Q: What is the target?

A: It is a STAS (sulfate transporter/antisigma-factor antagonist) protein from Hirschia, possibly just one domain of it.

Q: Here is the target sequence: MVEELATPQLEKIIQLESRLTGRAVDSLHLFLLEKSGTDDPILIDASEVTLIDTTAIQVLLSAEKECISREKQFQNNNMSSDFIGAMTTLGLANVVDRWRDGNV

And here is the starting design, a 69-residue minibinder: PSNLSDEEIDELADEALAEMIKQVVILGPELREETAEGLAEEYGSEEIGRALPERIFAKYERWREEQAA

The two are predicted to dock like this:
């Protein structure tokens, strides 16, 4: 079985904490800043998120924008229903659609 | 022009607040511009994109103050 073209590069996935607030957001932000100095893709797993601070969403949007400008892969296509609901309520349904599709 | 009445905007903001409380959203000002742009697109109206987020933030801040009291 050959799935080379359909297989993403999942060398290291960033698992978001279920309570994405306060220090969890600070840790995410620092990790993403370290990644910004490398060619590594940004691969996010938000499947366990149950509590969302809008600062976390801002951090992820900034990381996506930087990835686009540097032609790096940004992926956040495994979002929990709570994460999706929060984004949608905040008027970011277009962002949810973009992230759900992988790369738009 | 197809805009919503003040009452309709207020109802939408009430619904958004209820969802944020249920979804345990901590709402700060960081996404104010993105939210305004997204809601303007969703409803096809820049007026709604300016008015609705302002109403949501105001209601959220009041709700927070009530919890602190």
């Amino acid at each position: 079985m050959v799935e080379e073209l359909a297989t993403p590069q999942l060398e290291k996935i960033i698992q978001l904490e279920s309570r994405l607030t306060g220090r969890a957001v600070d840790s995410l932000h620092l990790f993403l800043l370290e990644k910004s100095g490398t060619d590594d893709p940004i691969l996010i797993d938000a499947s366990e998120v149950t509590l969302i601070d809008t600062t976390a969403i801002q951090v992820l949007l900034s990381a996506e924008k930087e990835c686009i400008s540097r032609e790096k892969q940004f992926q956040n296509n495994n979002m929990s229903s709570d994460f999706i609901g929060a984004m949608t309520t905040l008027g970011l349904a277009n962002v949810v659609d973009r992230w759900r599709d992988g790369n738009v | 022009p197809s805009n919503l009445s003040d009452e309709e905007i207020d109802e939408l903001a009430d619904e958004a607040l209820a969802e944020m409380i249920k979804q345990v959203v901590i709402l700060g000002p960081e996404l104010r511009e993105e939210t305004a742009e997204g809601l303007a697109e969703e409803y096809g109206s820049e007026e709604i994109g300016r008015a609705l987020p302002e109403r949501i933030f105001a209601k959220y801040e009041r709700w927070r103050e009530e919890q602190a009291a």

Where does it sit?

A: The binder's first two helices and the loop between them lie against target T21, the stretch from L51 to Q58, and the region from G85 to G91. All structures here, and all verdicts on whether binding rises, falls or holds, are computed rather than measured. Each design is built on the best so far, the incumbent, and compared with it.

Q: Evaluate Q23H/G28R/E30P/G38A on the binder: better, worse or equivalent?

A: A worse binder, by prediction. Originally, binder Q23 hydrogen-bonds to target T89, while binder G28 and E30 both hydrogen-bond to target T54. The variant has no reliable placement, and no single mutation can be blamed.

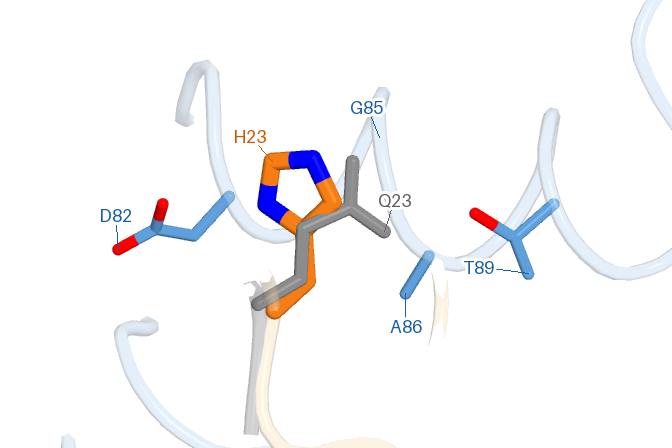
Q23H near target D82, G85, A86 and T89, with the old side chain gray, the new one orange and target residues blue. Each close-up shows one of several predicted models, with close polar atoms joined by dashes; the text follows the consensus of the predictions, so the two can differ.

Q: Does M20L hurt binding?

A: No, it is predicted to help greatly. In the binder's first helix, M20 rests on target T89, whereas L20 reaches both T89 and L90. Binder L27 also gains contact with target L90, and binder V24 with target T54. Branched leucine probably fits this patch more snugly than flexible methionine. This design becomes the incumbent.

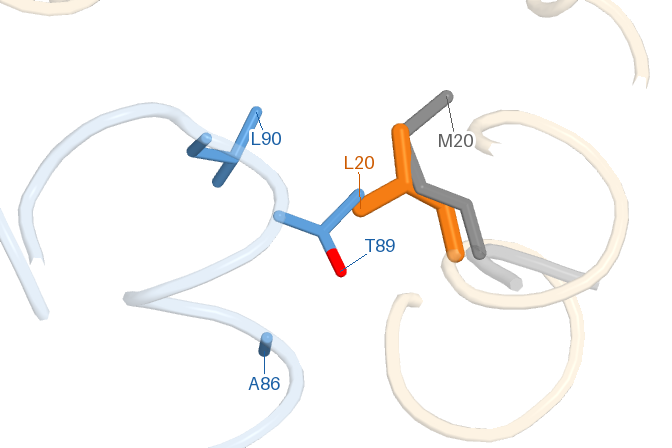
M20L beside target A86, T89 and L90.

Q: Is Q23N/V25I/I48A/R50E predicted to bind more strongly?

A: No, it appears to bind far more weakly. In the incumbent, binder Q23 and V25 both form backbone hydrogen bonds with target I52, and V25 lies against target T21 and L51. Binder I48 and R50, in the third helix, have no lasting target contact. The variant's position is uncertain, so a disturbed loop and a disturbed fold are both possible.

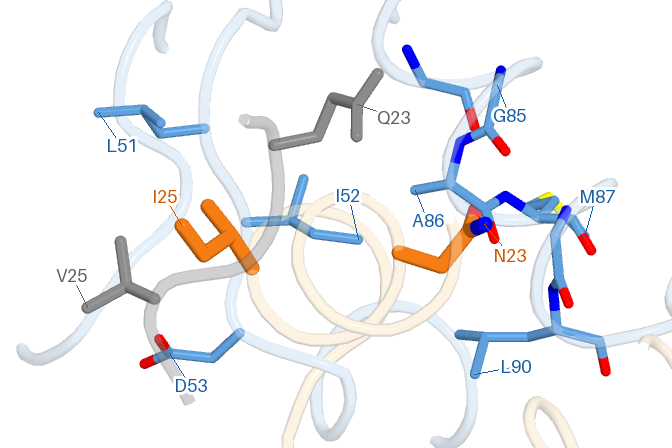
V25I and Q23N laid onto the earlier pose, near target L51, I52, D53, A86 and T89.

Q: Does E34G lose or gain affinity?

A: It loses a great deal of predicted affinity. E34, in the binder's second helix, forms a salt bridge with target K65, and the variant finds no dependable pose. Glycine removes the charge and tends to loosen helices, and either could matter.

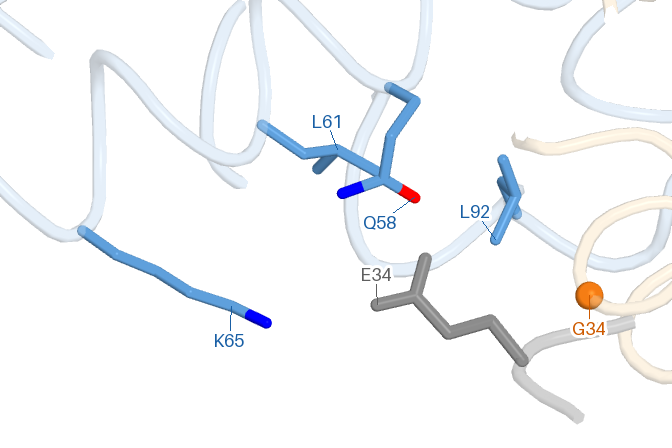
E34G laid onto the earlier pose, near target Q58, L61, K65 and L92.

Q: How do you evaluate G28N/E34G?

A: As a much worse binder in the prediction. It again removes the salt bridge to target K65, and also changes binder G28, whose backbone bonds to target T54. No clear pose emerges. Since E34G is so costly alone, this says little about N28.

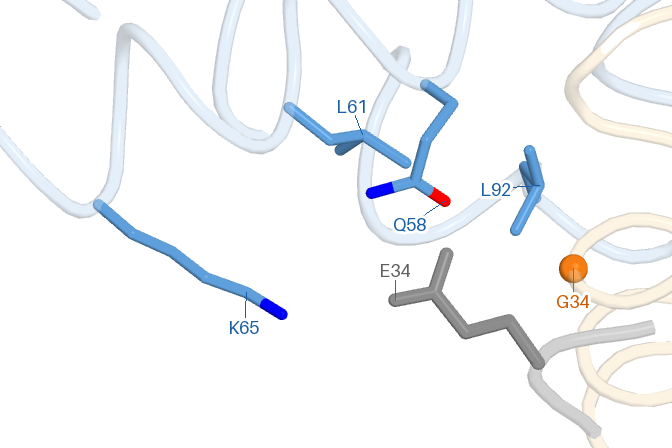
E34G from the double mutant laid onto the earlier pose, near target Q58, L61 and K65.

Q: Does G28N alone hurt binding?

A: Yes, predicted binding suffers badly. The backbone bond to target T54 cannot be assessed, because the variant has no trustworthy placement. With its present neighbours, this loop position may need glycine's flexibility or small size.

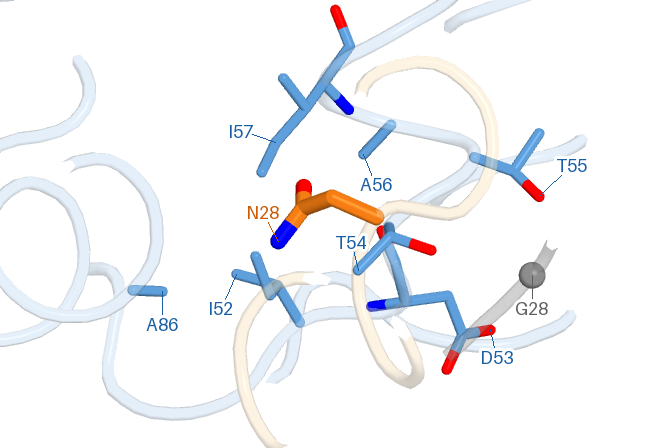
G28N laid onto the earlier pose, near target D53, T54 and T55.

Q: Is L20V/L27V predicted to bind more strongly?

A: No, far more weakly. Binder L20 covers target T89 and L90, and binder L27 touches target T54 and L90. The variant's pose is unresolved. The shorter valines may fail to reach L90, though the two effects cannot be separated.

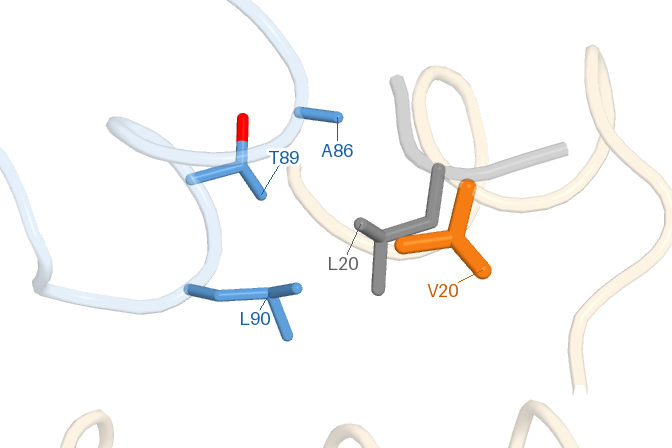
L20V laid onto the earlier pose, beside target A86, T89 and L90.

Q: Does T35V lose or gain affinity?

A: Neither, by prediction. Binder T35 touches target L90 and hydrogen-bonds to its backbone. Valine has a similar shape and keeps the contact without the bond, while binder E34 gains contact with target L61. The hydroxyl seems dispensable, but the incumbent stays.

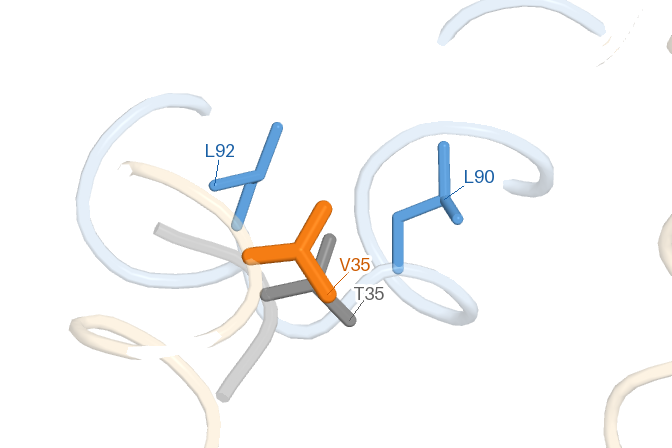
T35V beside target L90 and L92.

Q: Evaluate E30V: better, worse or equivalent?

A: Predicted to be much worse. E30, in the binder's loop, hydrogen-bonds to target T55, including its backbone, and lies against target Q58. The variant cannot be placed with confidence. Valine has neither glutamate's reach nor its polar tip, which may explain the loss.

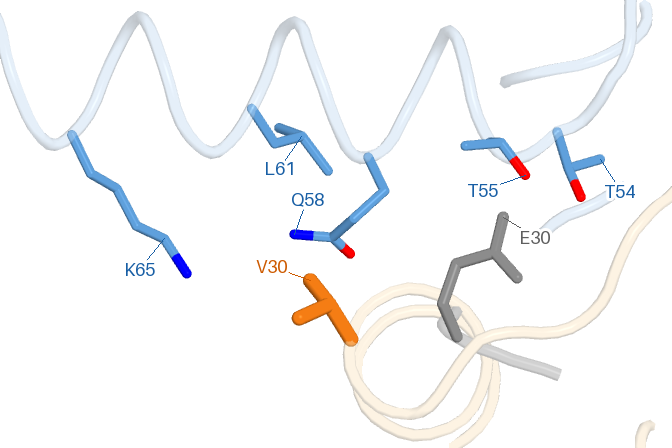
E30V laid onto the earlier pose, near target T54, T55 and Q58.

Q: Does V25S/L27Q/G28S/E34V hurt binding?

A: Yes, severely, according to the prediction. Binder V25 and L27 offer nonpolar surfaces to target L51 and L90, and both turn polar. The glycine bonded to target T54 and the salt bridge to target K65 also go. No convincing pose remains, and any of these changes could contribute.

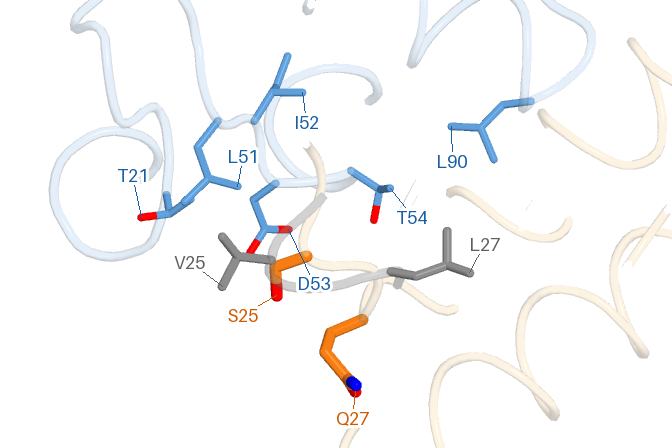
V25S and L27Q near target T21, L51, I52, T54 and L90.

Q: Is Q23L/V24N predicted to bind more strongly?

A: Yes, it appears to. Binder L23 keeps contact with target D82 and adds G85, but lacks Q23's backbone bond to target I52. Binder N24 lies on target L51, where V24 touches I52 and T54. The loop seems to shift: binder I26 takes over from V25 in touching target T21 and pairing with I52, and V25 moves to target A86. Leucine may suit the exposed helix surface at G85, but neither mutation is isolated. Both join the incumbent.

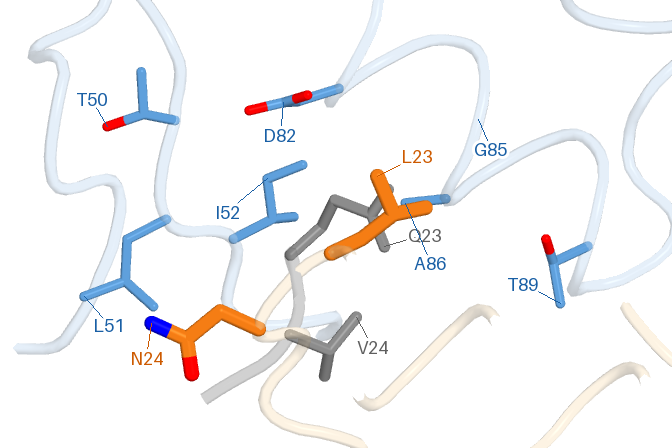
Q23L and V24N near target L51, I52, D82, G85 and A86.

Q: Does A16V/L23M/E30D/E41D lose or gain affinity?

A: It loses heavily in the prediction. Binder D30 only grazes target Q58, giving up E30's hydrogen bonds to target T54 and T55. Binder D41 loses E41's bond to target N94. Both aspartates may be too short. Binder M23 trades target D82 for T89, and position 16 still only brushes T89.

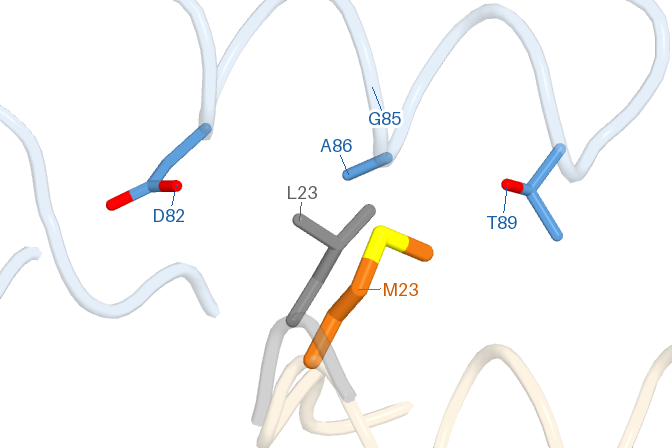
L23M near target D82, G85, A86 and T89.

Q: What is your evaluation of E19L/G38Q?

A: A far worse binder, as modelled. Binder L19 touches target T89 just as E19 does. Binder G38 scarcely meets target G91, whereas Q38 contacts target L92 and hydrogen-bonds to N94. Binder L23 loses target D82, but the contacts do not explain so large a drop.

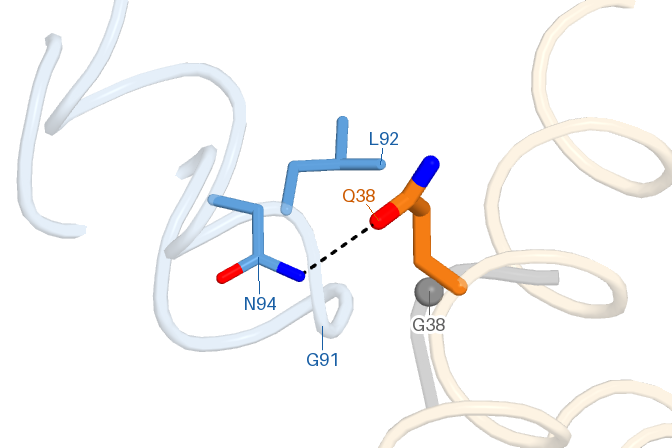
G38Q near target G91, L92 and N94.

Q: Does T35V hurt binding in the current incumbent?

A: No, predicted binding is essentially unchanged. Valine again gives up the hydrogen bond while staying against target L90, suggesting that shape matters more here than polarity. The incumbent keeps T35.

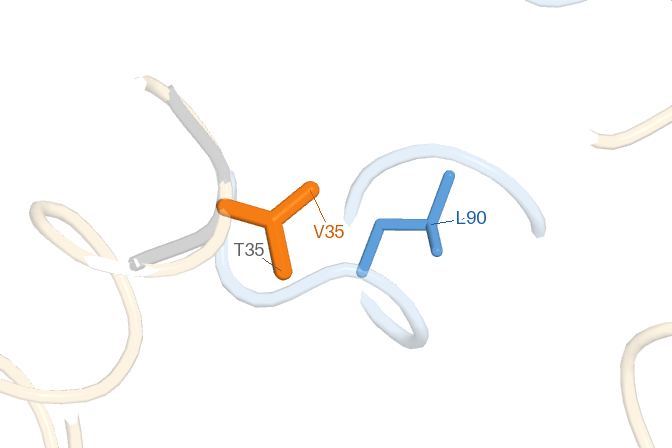
T35V beside target L90.

Q: Is E30R/E41L predicted to bind more strongly?

A: No, it appears weaker. Binder E30 sits near the like-charged target D53, so arginine might look attractive. Yet R30 only skims target Q58 and loses the bonds to T54 and T55. Binder L41 touches target N94 without E41's hydrogen bond. Either polar loss could be responsible.

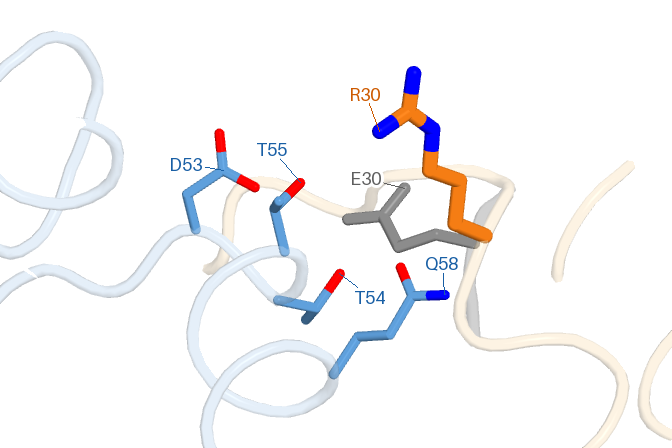
E30R near target D53, T54, T55 and Q58.

Q: Does A16V/I26K/T35P/G38F lose or gain affinity?

A: It is predicted to lose a lot. Binder K26 keeps the backbone pairing with target I52 and T54 but loses I26's contact with L51. Binder P35 leaves target L90 and may distort its own helix. Binder F38 reaches target Q58 and L92, while V16 stays marginal. The whole binder shifts, and its L27 also loses target L90. The blame cannot be apportioned.

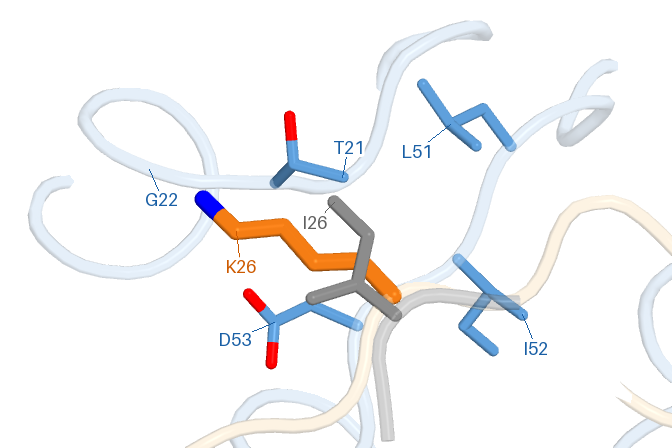
I26K near target T21, L51, I52 and D53.

Q: Evaluate G28N/L31S/T35V/L39F: better, worse or equivalent?

A: A better binder, by prediction. Binder N28 keeps the backbone bond to target T54, adds a hydrogen bond to D53 and touches T55. Binder S31 gives up L31's contacts with target I57 and Q58 but hydrogen-bonds to T54. Binder F39 extends from target G91 to L90, where V35 also rests.

G28N alone is strongly unfavorable in an earlier background, so context evidently matters. The smaller S31 may give the loop room, though that is untested and no mutation earns sole credit. All four enter the incumbent.

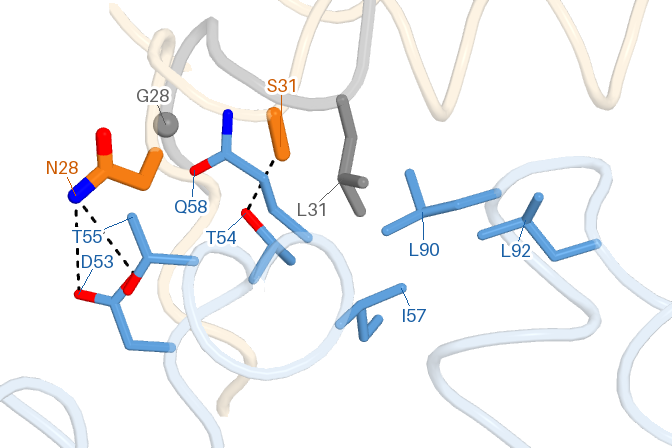
L31S and G28N near target D53, T54, T55, I57 and Q58.

Q: Does E19Q/L23N/S31V/F39L hurt binding?

A: Yes, the prediction is that it does. Binder V31 still touches target T54 but lacks serine's hydrogen bond, and binder N28 and E30 both lose target T55. Binder Q19 and L39 keep their predecessors' partners, and N23 adds target D82. A weaker polar network is a plausible cause, but not an isolated one.

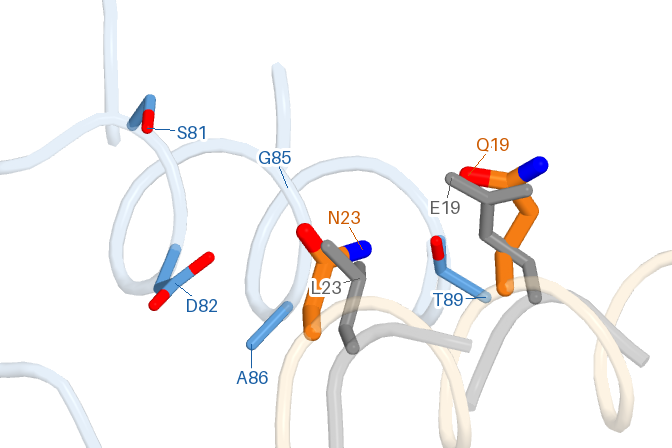
L23N and E19Q near target D82, G85, A86 and T89.

Q: Which design is best overall?

A: The one carrying M20L/Q23L/V24N/G28N/L31S/T35V/L39F, which has a confidently modelled interface and is predicted to bind far better than the start.

Its sequence is: PSNLSDEEIDELADEALAELIKLNVILNPESREEVAEGFAEEYGSEEIGRALPERIFAKYERWREEQAA

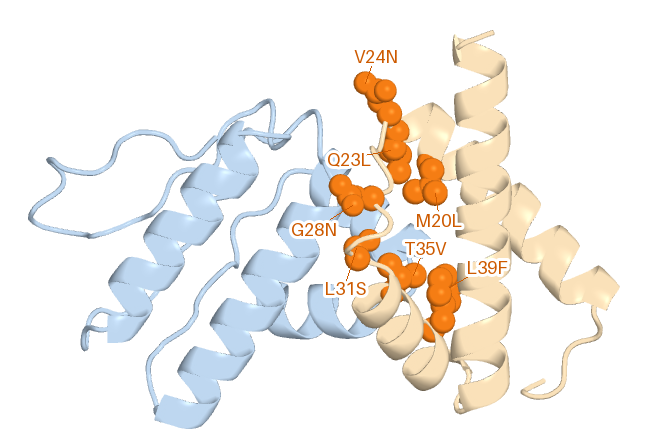
The final complex, with the target pale blue, the binder pale orange and side chains that differ from the start as orange spheres.

Q: What does this target want from a binder?

A: The predictions favor nonpolar cover around target T89, L90 and G91, supplied by binder L20, L27, V35 and F39. Leucine at 20 has the clearest support, and 35 accepts threonine or valine. Binder L23 covers target G85, though its benefit is seen only together with N24.

They also favor a loop that pairs its backbone with target I52 and T54 through binder I26, with small polar residues, N28 and S31, bonding to target D53 and T54. Glutamates are preferred at binder 30, beside target T55 and Q58, and at 34, which lies on target Q58 and L61 in the best design. Binder E41 bonds to target N94.

They argue against valine at 30, glycine at 34, shortening both leucines 20 and 27, and introducing N28 without its accompanying changes. More tentatively, since these appear only in combinations, they disfavor other replacements at 30, shortening or removing the acid at 41, proline at 35 and anything larger than glycine at 38.